The target is a TetR family transcriptional regulator from Vibrio. Its site is a mostly helical surface, with hydrophobic and aromatic side chains set among charged ones.

Target sequence, possibly one domain of the protein: MVKRSDIKQEDIIRSAFEVFSQKGFEQASMEGISKHAGVSKRTLYKYYPNKDALFEVIVDKLMCRFDDQCEVAFEPSVSIEEQLTELTLKQMCYINNEDYQITARLVMAECIRCHETSKVLVSKFESVGDSYGLQTWAKQGIKAGALEISDVSIAIEQYIGSIKAVIFWPQLVAHLPPPSCEEVQQAIKHAVTSFVATYKVK

The starting design is an 85-residue minibinder: MSRSISREEQRRLAERLSDAIGRYLSGEISDAEFLEVFIDLFLASDRRGRRRLMRIVARQSGRNPEKGRRMRRLVLAAIFFLSLF

Co-folded model of the target and the binder:
């Protein structure tokens, strides 16, 4: 059972995100947030003394993905299907979280409005991206003679993209409920089947 | 898997961020230069260090309201982009 204070905090945070999305972080006021949330200013300041405290909450929700990162390694003695499924399921759990999706919508709206930011991030991502560690995993599979892939980056991005098209982007854009465990497993199973059919050494 | 770093190394990363923020707010370095430094420091930090970096960003963004707002936007975008990919 959710505690009463947890419900009020969640309402405040959702209202803060809505006001930030509409006005931008700096133009949002604590009074506007309290009004939107249906709480008094006293109640709002009880939980969050200023907008900086709310900024930290936004950042914290985005950072959850980085807290439980596991070492990724290709296991020659385990089937490609089994290990890829396990690795993918773990990563999808982080982004199917409701708190992450609410936060992601807010931040994505800000990113889309700022072309300078987008150009810098794309350039940096091309140099440091690893698609949840799956590119490293695939490169190890090639070295082990288990996989044959001409462009690892494209192959992994297409693999992940096919899954996100079913269980992530519709939820984010259309505000659909989080996918069920069965829906996630089915999407991954189809993507793994296609990946293995394409890249597994015969 | 271990991503922990020493307290001294975490202090050095935090000091480098404070320096980069100061240079950014003064106009000495660009958005791109700041983002590159921030992303490198963020990835080099462990969980506690990352939260310390965010507290530094939050506290120092008020030193220049206009550039501070832009800096917060850059930081949010960087973290979101890294979390998505």
């Amino acid at each position: 059972m959710v505690k009463r204070s947890d419900i009020k905090q969640e309402d405040i945070i959702r209202s803060a995100f809505e006001v930030f999305s509409q006005k931008g972080f700096e133009q949002a006021s604590m009074e506007g947030i309290s009004k939107h949330a249906g709480v008094s200013k006293r109640t709002l300041y009880k939980y969050y003394p200023n907008k900086d405290a709310l900024f930290e909450v936004i950042v914290d929700k985005l950072m959850c993905r980085f807290d439980d990162q596991c070492e990724v390694a290709f296991e020659p003695s385990v089937s490609i299907e089994e290990q890829l499924t396990e690795l993918t399921l773990k990563q999808m759990c982080y982004i199917n979280n409701e708190d992450y999706q609410i936060t992601a919508r807010l931040v994505m709206a800000e990113c889309i409005r700022c072309h300078e930011t987008s150009k810098v991030l794309v350039s940096k991502f091309e140099s440091v991206g690893d698609s949840y560690g799956l590119q490293t995993w695939a490169k190890q599979g090639i070295k082990a003679g288990a996989l044959e892939i001409s462009d690892v980056s494209i192959a992994i991005e297409q693999y992940i993209g096919s899954i996100k098209a079913v269980i992530f982007w519709p939820q984010l854009v259309a505000h659909l409920p989080p996918p069920s465990c069965e829906e996630v497993q089915q999407a991954i199973k189809h993507a793994v089947t296609s990946f293995v059919a394409t890249y597994k050494v015969k | 898997m271990s991503r922990s770093i020493s307290r001294e190394e975490q202090r050095r990363l935090a000091e480098r961020l404070s320096d980069a923020i100061g240079r950014y707010l003064s106009g000495e370095i660009s958005d791109a230069e700041f983002l590159e430094v921030f992303i490198d420091l963020f990835l080099a930090s462990d969980r506690r260090g990352r939260r310390r970096l965010m507290r530094i960003v939050a506290r120092q963004s008020g030193r220049n309201p206009e550039k501070g707002r832009r800096m917060r936007r850059l930081v949010l975008a960087a973290i979101f982009f890294l979390s998505l990919f």

Every complex here is a computed model, so each binding outcome is a prediction rather than a measurement. Each candidate alters the running best, initially the starting design. Swaps and "positions" always belong to the binder, and their contact partners to the target.

Problem: The leucine at position 82 rests against target F66. What does swapping L to H do?

Solution: Predicted affinity is about the same, and the swap is not kept. Histidine trades F66 for target F125.

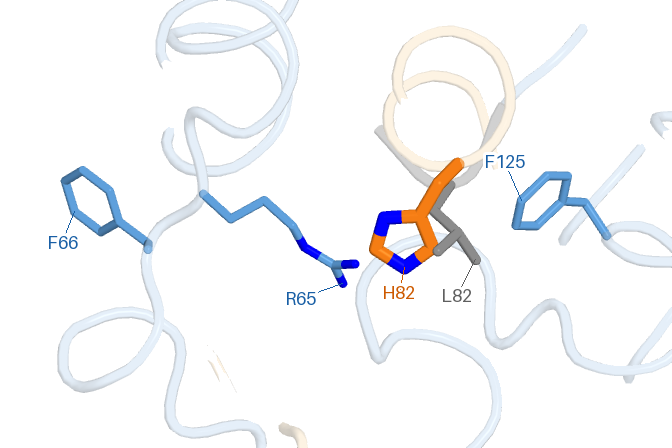
L to H at position 82, with the old side chain gray, the new one orange, and target R65, F66 and F125 blue. Only one of the repeated predictions is pictured each time, with dashes for its possible hydrogen bonds; the discussion ignores those that don't recur across predictions.

Problem: Binder E36 grazes target K124, L76 meets target F55 and V107, and F80 meets target A104, V107 and M108. How about E to H at position 36, L to F at 76 and F to Y at 80?

Solution: Predicted affinity is lower. The candidate has no reliably modelled placement, so contacts cannot explain why.

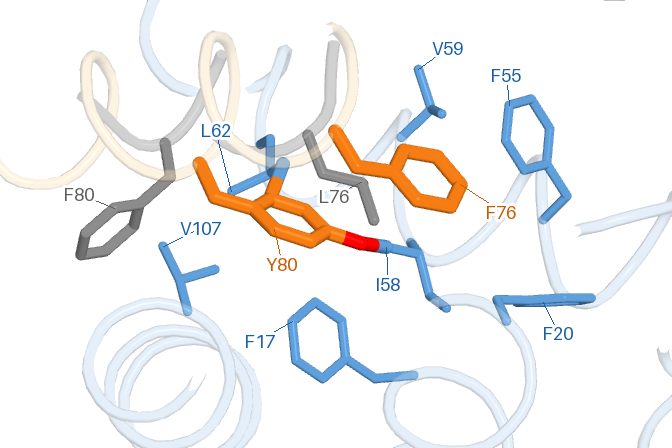
L to F at position 76 and F to Y at 80, near target F55, L62 and V107.

Problem: Binder V75 brushes target F55, and L82 leans on target F66. What follows V to A at position 75 with L to F at 82?

Solution: The pair is expected to reduce affinity. The binding arrangement is uncertain, and neither swap can be singled out.

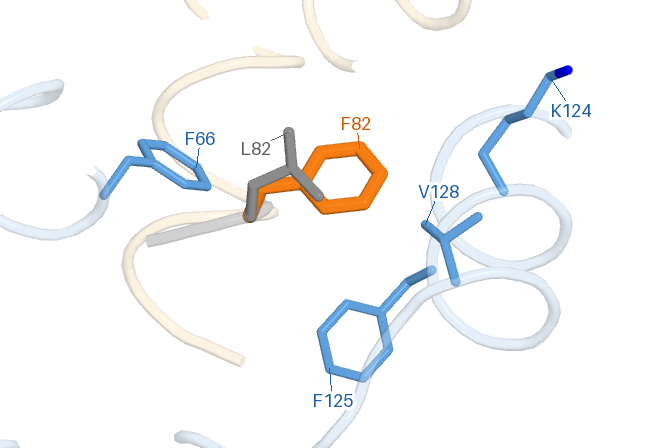
L to F at position 82, near target F66 and F125.

Problem: Binder F80 sits against target A104, V107 and M108. What about F to E at position 80 alone?

Solution: Predicted affinity drops. No dependable geometry emerges, but a charged carboxylate probably suits this nonpolar patch poorly.

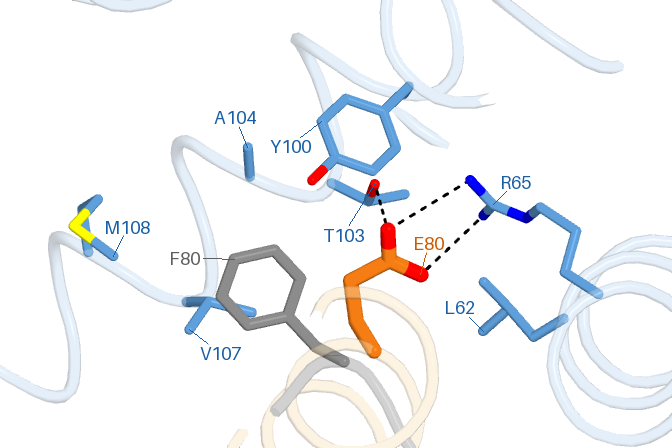
F to E at position 80, near target A104, V107 and M108.

Problem: Binder A32 touches target V120, while R72 lies against target F25 and F55 and forms salt bridges with E26 and D52. What comes of A to L at position 32 and R to Q at 72?

Solution: Predicted affinity hardly moves, so the starting design stays. Both positions keep their nonpolar partners, though neutral glutamine gives up the salt bridges.

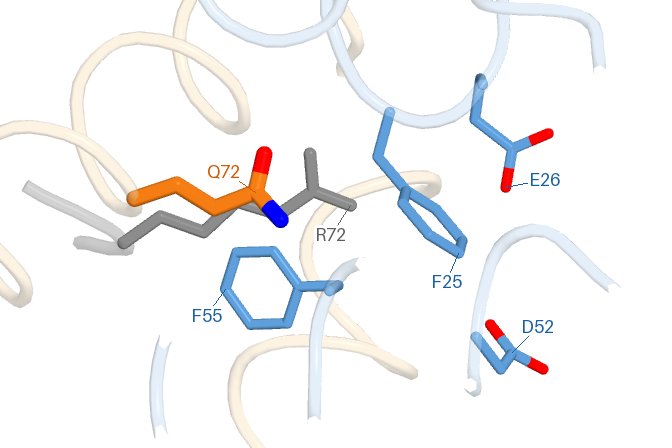
R to Q at position 72, near target F25, E26, D52 and F55.

Problem: Binder R69 touches target E26, while L84 meets target F168 and hydrogen-bonds through its backbone to Y132 and K164. How do R to N at position 69 and L to G at 84 fare?

Solution: Predicted affinity is higher, making this the running best. The binder shifts, and asparagine hydrogen-bonds to target Q27 and the backbone of F25 and E26. Glycine retains only the Y132 bond. The short amide plausibly anchors this polar edge, though either swap could drive the gain.

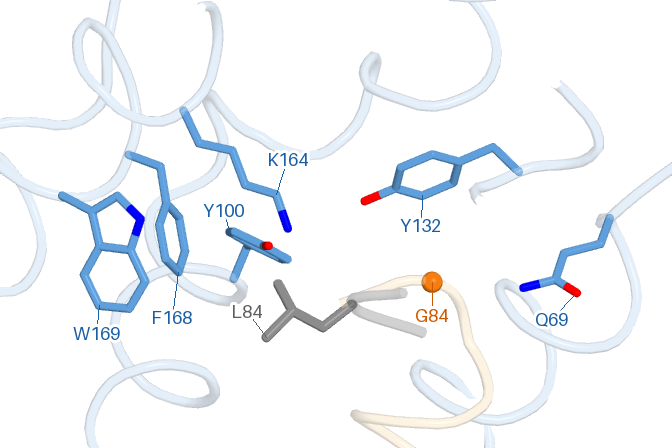
L to G at position 84, near target Y132, K164 and F168.

Problem: Binder L82 still contacts target F66. What does L to H at position 82 do in this setting?

Solution: The swap is now expected to enhance affinity and is carried forward. Histidine reaches both target F66 and F125, perhaps because the shifted binder places its flat ring differently. A swap's value can depend on earlier changes.

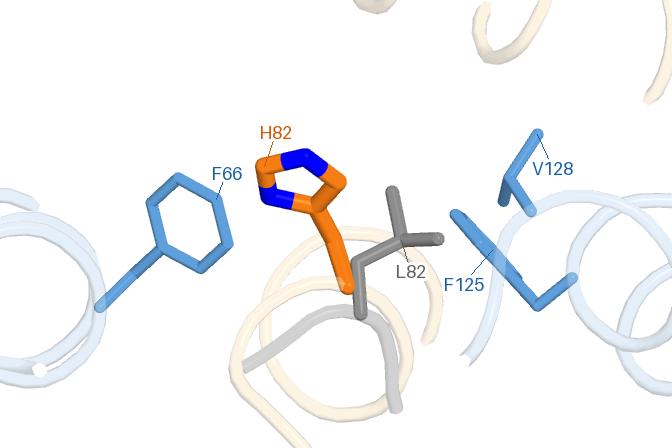
L to H at position 82, near target F66, F125 and V128.

Problem: Binder R47 forms a salt bridge with target D67, and F85 nestles against target M108, F168 and W169. What about R to M at position 47 and F to T at 85?

Solution: Predicted affinity is similar, and neither is kept. Methionine finds target M63, while threonine's backbone hydrogen-bonds to Y132 and K164, possibly offsetting the lost contacts.

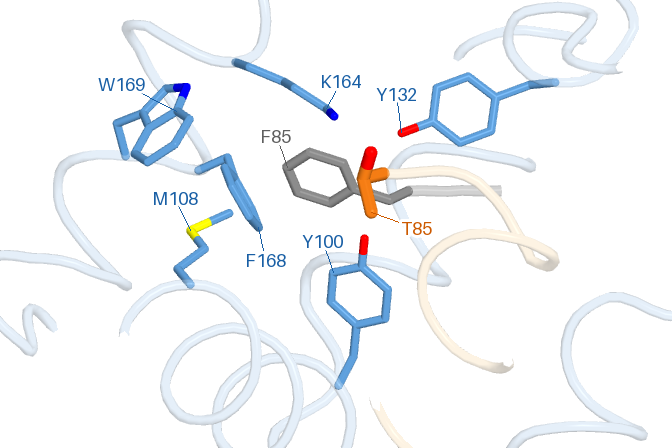
F to T at position 85, near target Y132, K164, F168 and W169.

Problem: Binder H82 touches target F66 and F125. What happens with H to E at position 82?

Solution: Little changes in predicted affinity, so histidine stays. Glutamate holds only F125, which suggests that touching both rings does not fully explain histidine's earlier gain.

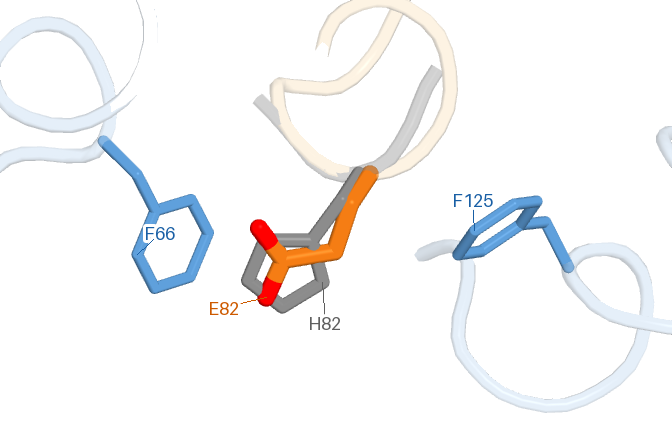
H to E at position 82, near target F66 and F125.

Problem: Binder A58 skims target D52, R73 meets target L106, and I79 meets target L62. How do A to S at position 58, R to L at 73 and I to V at 79 fare?

Solution: Together they are expected to enhance affinity, and all join the running best. Serine rests on target D52 and hydrogen-bonds to E56, leucine contacts L106 and E110, and valine touches V59 and L62. The added hydroxyl and a snugger fit may both help, but their shares are unknown.

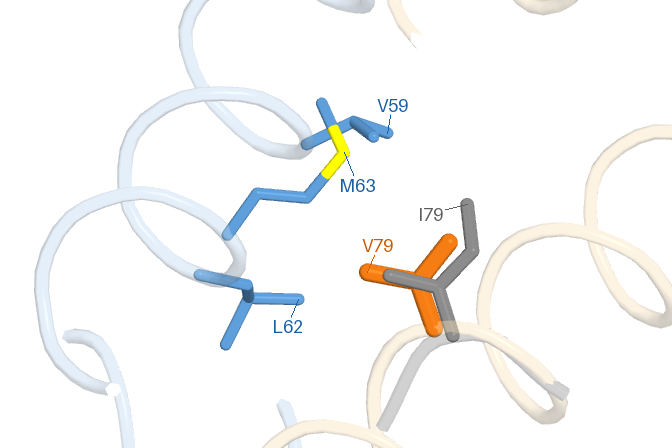
I to V at position 79, near target V59, L62 and M63.

Problem: Binder S61 hydrogen-bonds to target E26, and R72 engages target F25, F55, E26 and D52. What follows S to G at position 61 and R to A at 72?

Solution: Predicted affinity is lower. Glycine scarcely reaches E26, and alanine only grazes F25. Losing polar bonds and packing together is the likely cost.

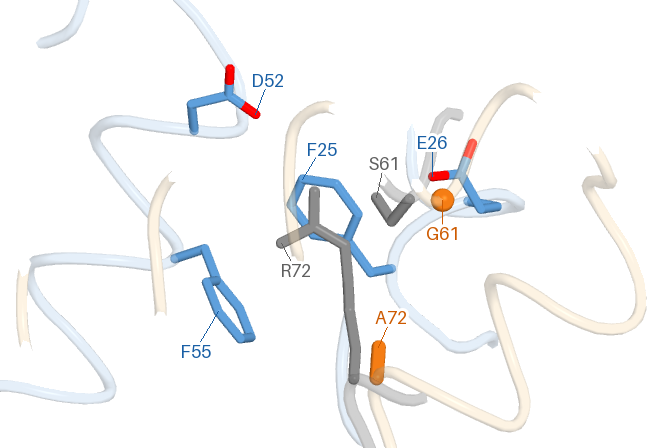
S to G at position 61 and R to A at 72, near target F25, E26, D52 and F55.

Problem: Binder R72 has those same partners, and V79 meets target V59 and L62. How about R to H at position 72 with V to M at 79?

Solution: Predicted affinity is far lower. Both keep their nonpolar partners, but the salt bridges vanish, as do hydrogen bonds from binder S58 and G84. The earlier glutamine candidate lost those bridges with little effect, so crowding by the longer methionine may contribute.

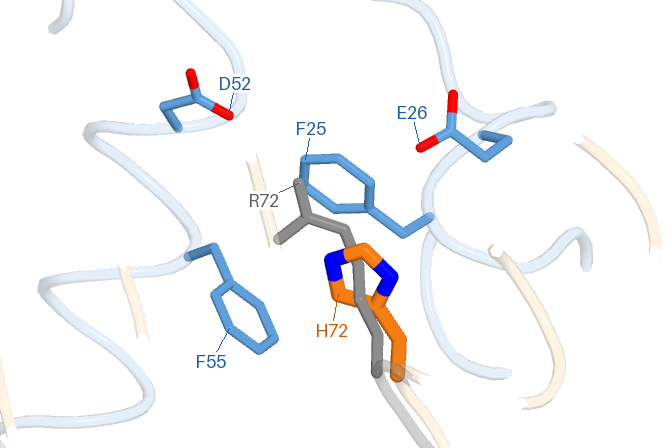
R to H at position 72, near target F25, E26, D52 and F55.

Problem: Binder F42 lies against target M63. What does F to L at position 42 do?

Solution: Predicted affinity holds roughly steady, and phenylalanine stays. Leucine leaves M63 and brushes target F125, while a salt bridge from binder R50 to target D67 may compensate.

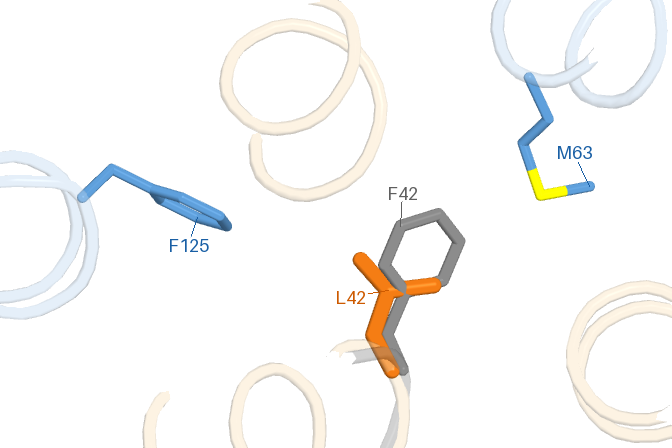
F to L at position 42, near target M63 and F125.

Problem: Binder F80 fits against target Y100, T103, A104, V107 and M108, H82 touches target F125, and G84's backbone bonds to target Y132. What comes of F to Y at position 80, H to L at 82 and G to P at 84?

Solution: This candidate is expected to reduce affinity sharply. Tyrosine gains a hydrogen bond to Y100, but leucine only skims target F66, and proline touches Q91 and Y132 without the backbone bond. A hydroxyl in a largely nonpolar pocket, a stiffer tail or the loss of histidine could each be responsible.

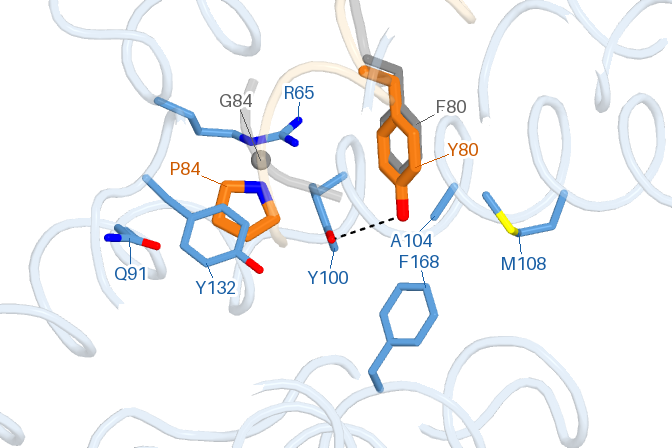
F to Y at position 80 and G to P at 84, near target Q91, Y100 and Y132.

Problem: Binder M1 has no lasting partner, F42 meets target M63, and N69 hydrogen-bonds to target F25, E26 and Q27. What about M to Y at position 1, F to I at 42 and N to M at 69?

Solution: Predicted affinity falls. Tyrosine finds no stable contact, and isoleucine just brushes target F125. Methionine keeps asparagine's packing but loses its hydrogen bonds, a plausible cause that is not tested alone.

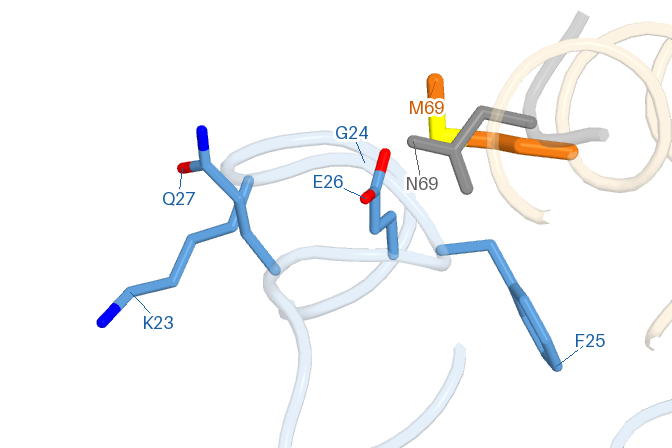
N to M at position 69, near target G24, F25, E26 and Q27.

The best design overall carries S58, N69, L73, V79, H82 and G84, and its predicted affinity is far higher than the starting design's: MSRSISREEQRRLAERLSDAIGRYLSGEISDAEFLEVFIDLFLASDRRGRRRLMRIVSRQSGRNPEKGNRMRLLVLAAVFFHSGF

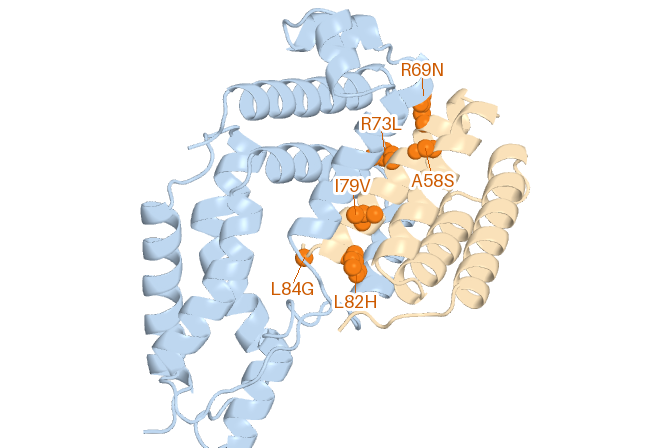
The final complex, with the target pale blue, the binder pale orange and the changed side chains as orange spheres.

The predictions favor a hydrophobic face on the binder's fourth helix: L73, L76, V79, F80 and F81, with both phenylalanines against target V107 and M108. Around it they favor polar partners, with asparagine at position 69 for the target backbone, serine at 58 for target E56, and arginine at 72 for target E26 and D52. Histidine suits position 82 alongside binder N69 and G84, though glutamate does about as well, and positions 42, 47 and 85 tolerate some change.

The clearest thing to avoid is a negative charge at position 80. Judging only from combined swaps, the predictions also discourage tyrosine there, methionine at 69 or 79, proline at 84, and trimming positions 61 and 72 together.